Q: An aspartate on a helix of the target, N-formylglutamate amidohydrolase from Alphaproteobacteria, is cupped by the backbone of a nanobody loop.

The target: MTEHPIVLNPEGRFPGLIVVDHAGTSTPLRFGGLGLAEHWHDTHHFCDLGVAPLARALAERLDAPVILGTVSRLVIDLNRWLDDPRSILTHAEGRLIPGNLSLSDARRKTRQDQIFWPYHATITQLWTRIAARHVDPIFFALHSCTRDFDGQRRPWDGGTIWNESPRLAHALLDALGPSGDLAFGDNQPYSGRDGVYTLDRHTWGSGHRACGFEVSNDLLKTEQGQANWSARLGGALASLAGAELHL

The starting nanobody: EVQLLESGGGEVQPGGSLRLSCAASGFTFGSHLLSWYRQAPGKQREWVSTIGLAGRTEYAESVKGRFTISRDNAKNTLYLQMSSLRAEDTAVYYCATPKDYRTNARNPEDYDYWGQGTLVTVKP

Here is the predicted structure of the unmutated complex.
Amino acid sequence: MTEHPIVLNPEGRFPGLIVVDHAGTSTPLRFGGLGLAEHWHDTHHFCDLGVAPLARALAERLDAPVILGTVSRLVIDLNRWLDDPRSILTHAEGRLIPGNLSLSDARRKTRQDQIFWPYHATITQLWTRIAARHVDPIFFALHSCTRDFDGQRRPWDGGTIWNESPRLAHALLDALGPSGDLAFGDNQPYSGRDGVYTLDRHTWGSGHRACGFEVSNDLLKTEQGQANWSARLGGALASLAGAELHL
Amino acid sequence: EVQLLESGGGEVQPGGSLRLSCAASGFTFGSHLLSWYRQAPGKQREWVSTIGLAGRTEYAESVKGRFTISRDNAKNTLYLQMSSLRAEDTAVYYCATPKDYRTNARNPEDYDYWGQGTLVTVKP
């Protein structure tokens, strides 16, 4: 039984694709459950908090194709190489994830075949069509992250993620520009150089514009915050789409 | 240690031109926005121009069309090409960058690192 991603606006006119690896909150029982208390569902370990409603607002604002992961990153992380130990975590914040302990190769393969590969196959199918229609299409990976981590308060309200090329990331930061008193990071707090499966898998060597972006999840707790960020990111992405059409 | 070193100041006649440089070290130059500020005698430090990571530029209204900011990431150097200089451009010119990328480029309190400045004098 395959766990399919959600696809929004597959025929959208935006010259790009938005992917949201960590939007999902599902823990299907056939994977044994995680064995975690209910409060884990409200943590950044479980999903990127607030990112799903932000992505839906961006789909509408930009008329953009969007692909959302549906299964919790704790079941299998869509943004990690399969041989990475963090593909299926056994611990988060020093706490055991009982449902992930001692997984057989067969049970790991079941999660990969039913969750991981269908997600990335959906991206490949849609991205291939989009990239064929546009000269310089945008591949955009949307995330959120916690403000407070490991006893430290992060100073950034948002930040770019990139590996092969900073081209889109730096253009995005410039387009976000002097829009207020926000602070942005460049490959901060998380660097794309440390492991960005989705960006690298789908765009490495292509020459296309690709980056991820994280919003601090405290800014996405309310509908107003989600609306503010959809306007902010949507405006910047729209301007970059227009600029790149002037070859 | 972060260092910003301005150069290229000097005396010039009205209508003349100068090119200022700011040599940077001690940080990842390409990941920072950079700005020029100036301070005339007896006045507060005034924002002049900012350049972003992908080359987006902004200018104070008083210098638009006369000054051009640019950056060379390979040389870790910021430039300000000044033309059609006027007496009111006489000031010490400073380059500055924040510790992290910020969107409020015009507020000097958001800048963590400053050079010592270079004097530009436009003769009366």

How do they meet?

A: That is the target's Asp174, hydrogen-bonded to the binder's CDR2, while CDR3 lies along the target strand bearing Leu182 and Phe184. Numbering is sequential along each chain, so every residue above 124 is the target's. All structures and effects of edits here are computed, not measured.

Q: Would the binder bind better or worse after Gly52Ser in CDR2?

A: Far worse, by prediction. Gly52 just grazes the target's Asp174, and with serine no reliable pose emerges. There may be no room for a side chain here.

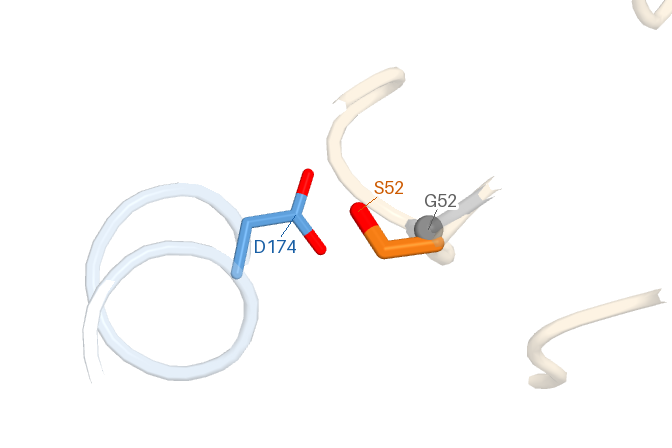
Gly52Ser overlaid on the earlier pose near Asp174, with the old residue gray, the new orange and the target blue. These views use one predicted model apiece and draw its polar contacts as dashes; the description keeps to bonds found in a majority of the models.

Q: Which direction does binding move with Thr103Glu in CDR3?

A: Sharply downward, as modelled. Thr103 rests against the target's Gly177 and Phe184 and hydrogen-bonds to the backbone of Gly180 and Leu182. Glutamate leaves the pose uncertain, probably because a long, charged side chain fits that niche poorly.

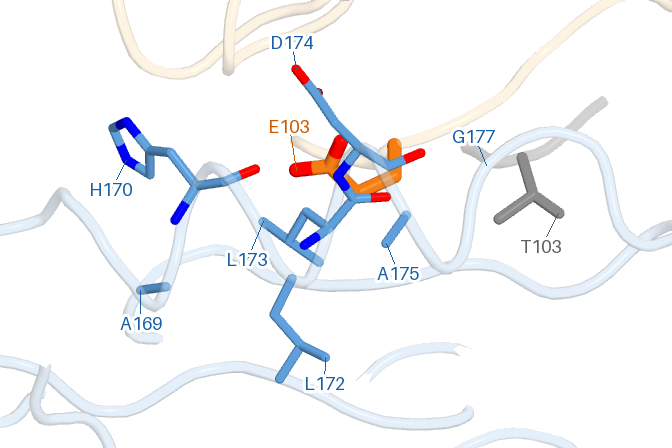
Thr103Glu overlaid on the earlier pose, near target Leu173, Asp174 and Gly177.

Q: Would Glu58Arg in CDR2 tighten or loosen the grip on the target?

A: Loosen it greatly, the prediction says. Glu58 leans on the target's Pro178, whereas the arginine candidate cannot be placed with confidence. Added bulk or positive charge may be responsible. The starting design remains the incumbent.

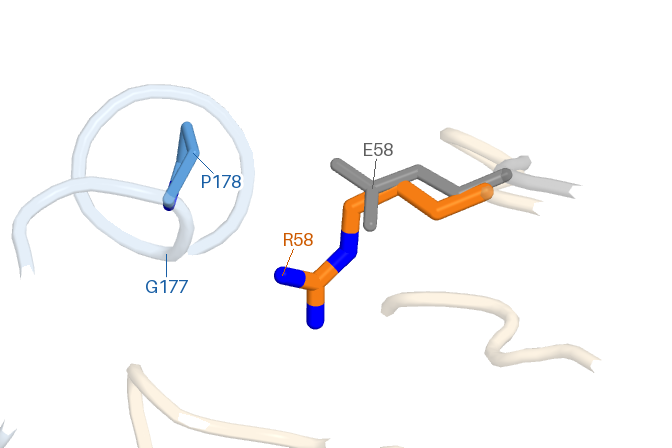
Glu58Arg beside target Gly177 and Pro178.

Q: Is binding better or worse with Leu34Met in CDR1 plus Thr103Ser?

A: Neither; it is predicted to be similar, so the incumbent stays. Neither residue at 34 holds a target contact. Ser103 loses the target's Phe184 and Leu182, but keeps Gly177 and the bond to Gly180, and adds packing against Ser179. A small hydroxyl side chain seems sufficient.

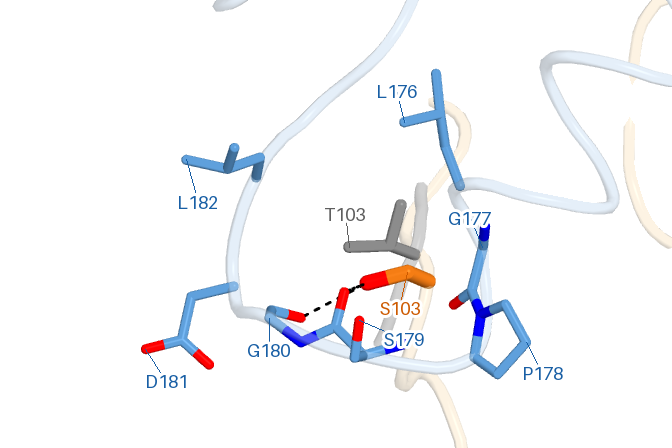
Thr103Ser beside the target stretch from Leu176 to Leu182.

Q: Which way does binding move with Asp100Phe and Asp110Tyr, both in CDR3?

A: Strongly upward, by prediction, and this candidate becomes the incumbent. Asp100 only skims the target, whereas Phe100 settles against Pro155 and Trp156. Position 110, previously without a steady partner, now hydrogen-bonds to the target's Asp181. The binder's Arg102 gains a salt bridge to Asp181, Tyr101 packing against Gly177, and Thr103 a bond to the Ser179 backbone. Covering a nonpolar patch and removing negative charge near Asp181 could both help, though this candidate cannot separate them.

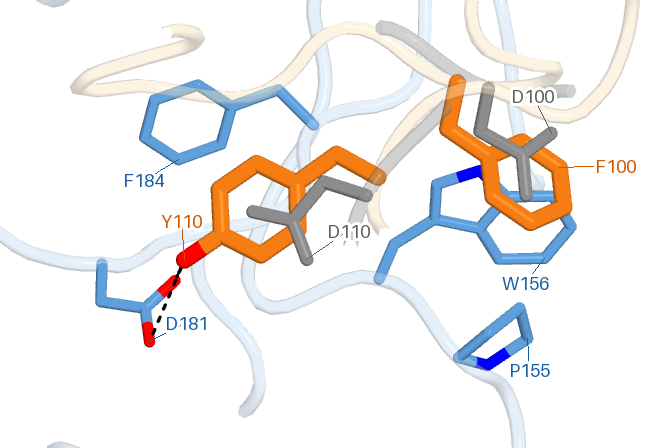
Asp100Phe and Asp110Tyr with target Pro155, Trp156, Asp181 and Phe184.

Q: Would Leu33Gln in CDR1 tighten or loosen the grip?

A: Tighten it, as computed, so the edit joins the incumbent. Neither residue at 33 steadily touches the target. Elsewhere, the binder's Ala54 gains packing and Tyr101 a hydrogen bond with Asp174, while Asn104 trades bonds to the Gly177 and Gly180 backbone for packing against Asp181. The effect looks indirect, and its cause is unclear.

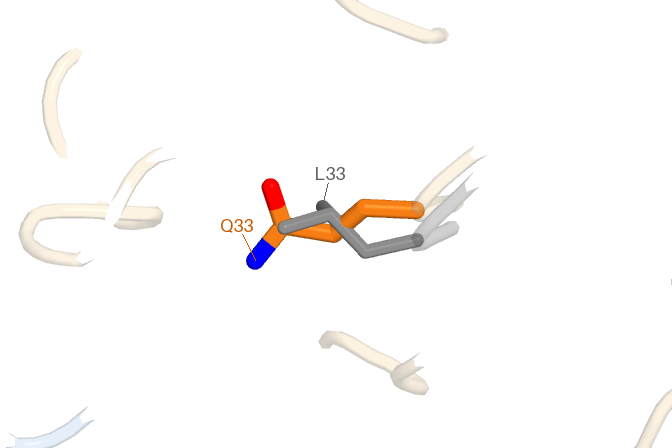
Leu33Gln, with no target residue close enough to draw.

Q: Would the binder do better or worse after Tyr110Gln?

A: Worse, the prediction suggests. Tyrosine both presses against the target's Asp181 and hydrogen-bonds to it, while glutamine hardly reaches it. The ring's reach and surface probably matter, and Tyr110 stays.

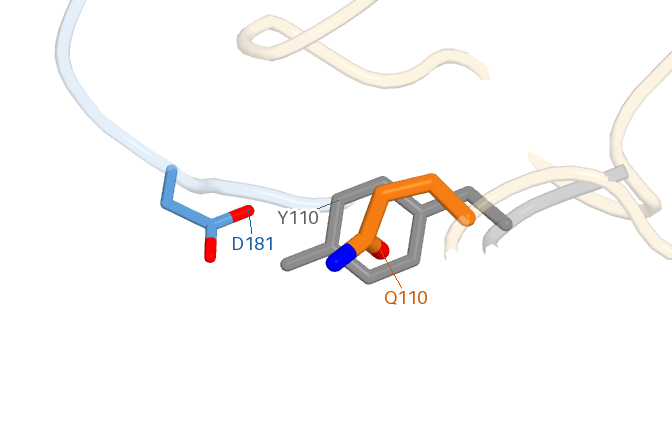
Tyr110Gln beside target Asp181.

Q: Where does binding go with Gly30Ser in CDR1 plus Glu58Gln?

A: Nowhere; predicted binding stays flat, and neither edit is kept. Position 30 brushes the target's His170 either way. In this incumbent Glu58 has no steady contact, nor does its replacement, so the acid seems dispensable. The binder's Tyr101 loses its bond to Asp174 at no evident cost.

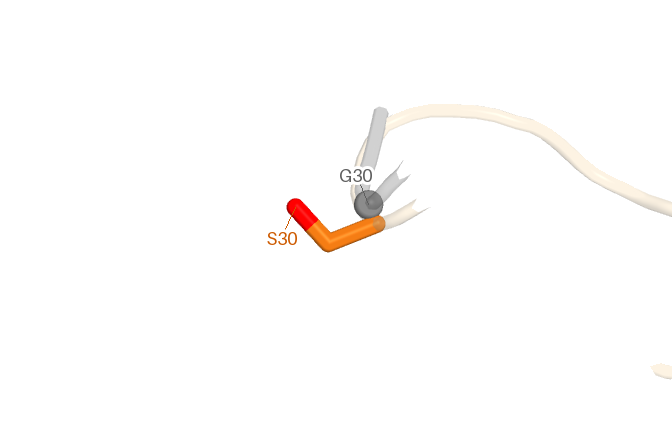
Gly30Ser, with no target residue near enough to show.

Q: Do Gly55Tyr in CDR2 and Arg102Ser in CDR3 tighten or loosen the grip?

A: They are expected to loosen it, and both are dropped. Tyr55 preserves glycine's backbone bond to the target's Asp174. Arg102 lies against Ala183 in the incumbent, but serine only grazes Leu182, and the binder's Asn104 loses its packing with Asp181. That hints at the shortened side chain, though either edit could be responsible.

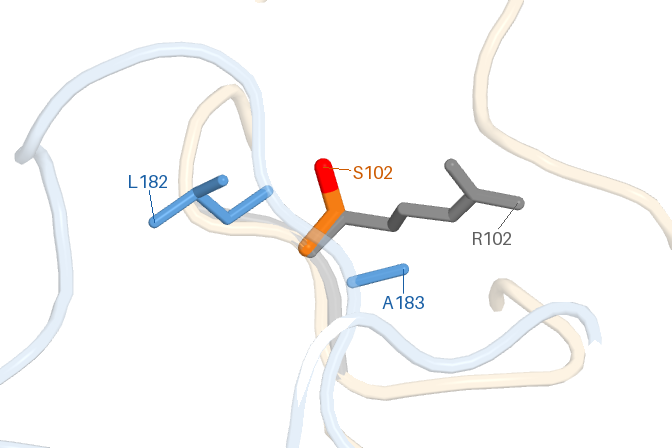
Arg102Ser with target Leu182 and Ala183.

Q: Is binding better or worse after Tyr101Asp in CDR3?

A: Far worse, as modelled. Tyr101 nestles among the target's Leu173, Gly177 and Phe184, hydrogen-bonds to Asp174 and the Leu173 backbone, and pairs backbones with Phe184. Aspartate yields no dependable pose, plausibly because it removes the ring and brings negative charge toward Asp174.

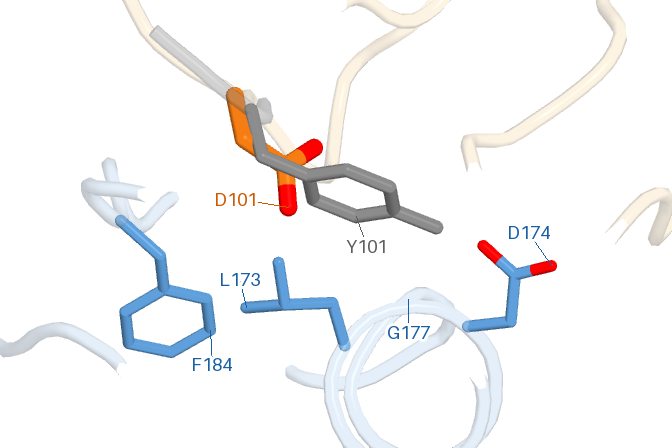
Tyr101Asp overlaid on the earlier pose, with target Leu173, Asp174, Gly177 and Phe184.

Q: Which direction does binding take with Asn104Thr in CDR3?

A: Downward, by prediction. Asparagine rests against the target's Asp181; threonine instead hydrogen-bonds to it and to the Gly180 backbone, while the binder's Thr103 loses its bond to Ser179. The new bonds may not repay a disturbed loop, so Asn104 stays.

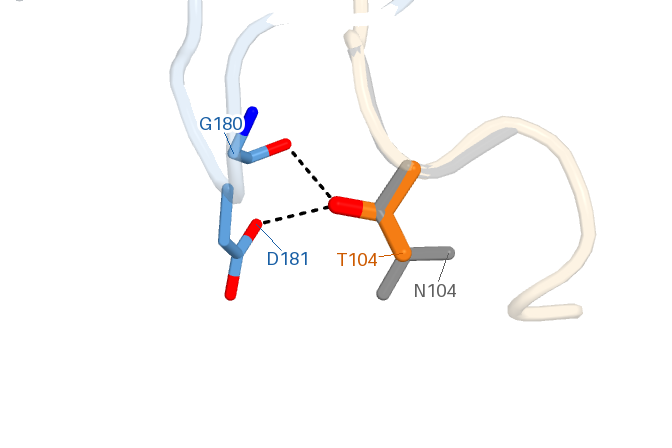
Asn104Thr with target Gly180 and Asp181.

Q: Would Gly30Ser with Phe100Asp tighten or loosen the grip?

A: Loosen it, as computed, leaving the incumbent in place. Position 30 still only skims the target's His170. Asp100 touches and hydrogen-bonds to Trp156 but gives up phenylalanine's contact with Pro155, perhaps leaving that nonpolar patch less well covered.

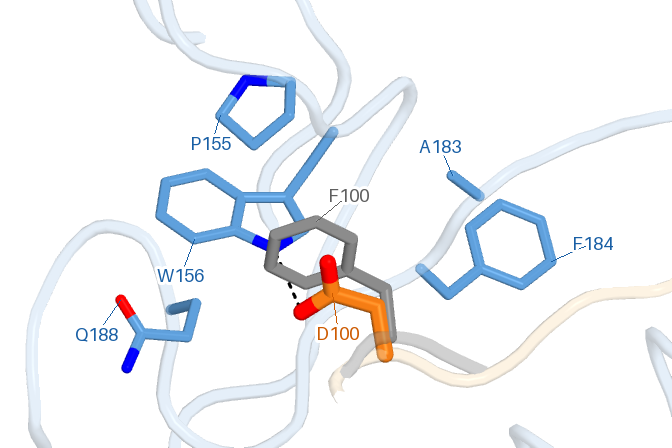
Phe100Asp near target Pro155, Trp156 and Phe184.

Q: Is binding better or worse with Gly30Ser alone?

A: Neither; it is expected to be similar, and the edit is left out. The faint contact with the target's His170 is unchanged. This points to Phe100Asp as the cause of the previous loss.

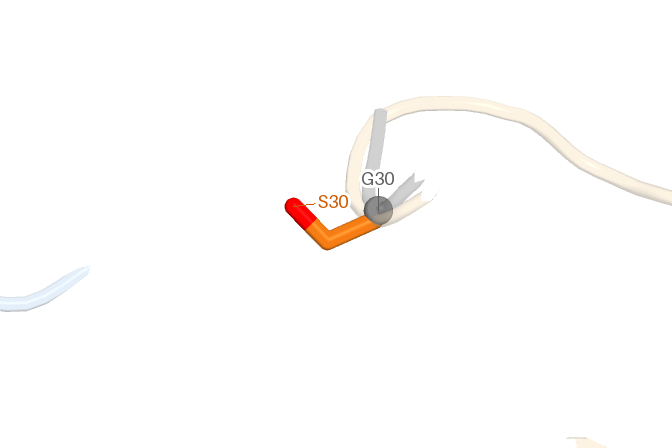
Gly30Ser, with no target residue within drawing range.

Q: Which way does binding move with Leu53Ile in CDR2?

A: Downward, in the prediction. Leucine spans the target's His170 and Asp186. Isoleucine keeps His170 and the backbone bond to Asp174, but both it and the binder's Ser31 lose packing against Asp186. Branching closer to the backbone probably spoils the fit.

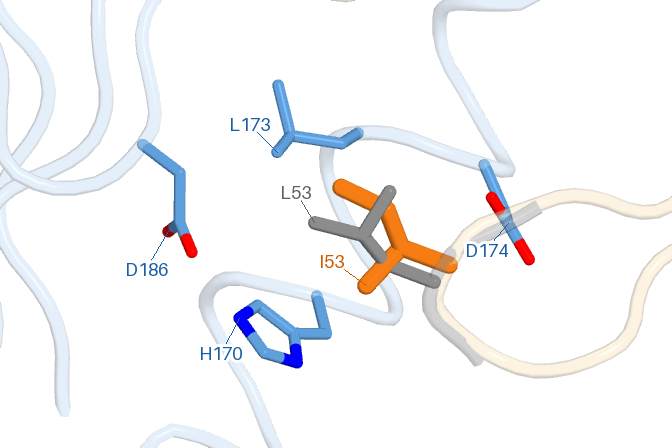
Leu53Ile with target His170, Leu173, Asp174 and Asp186.

Q: Which design comes out best overall?

A: The incumbent carrying Leu33Gln, Asp100Phe and Asp110Tyr. It has a confidently modelled interface and is predicted to bind far better than the start.

Its sequence: EVQLLESGGGEVQPGGSLRLSCAASGFTFGSHQLSWYRQAPGKQREWVSTIGLAGRTEYAESVKGRFTISRDNAKNTLYLQMSSLRAEDTAVYYCATPKFYRTNARNPEYYDYWGQGTLVTVKP

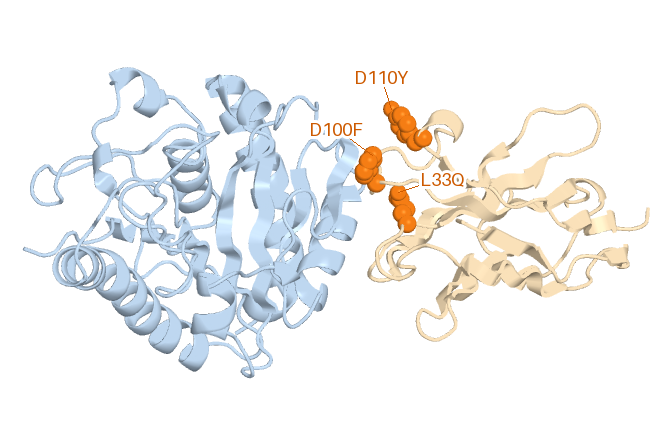
The final complex, target pale blue and binder pale orange, with side chains changed from the start as orange spheres.

Q: What does this target want from a binder?

A: The predictions favor a CDR2 whose backbone, from 53 to 56, wraps the target's Asp174, with glycine at 52 and leucine at 53, which joins Ser31 against Asp186. In CDR3 they favor aromatic rings: Phe100 on the target's Pro155 and Trp156, Tyr101 between helix and strand, and Tyr110 at Asp181. They also prefer a small hydroxyl side chain at 103, asparagine at 104 and, away from direct contact, glutamine at 33.

They disfavor acids at 100, 101 and 103, serine at 52, isoleucine at 53, arginine at 58, threonine at 104, glutamine at 110, and Gly55Tyr combined with Arg102Ser.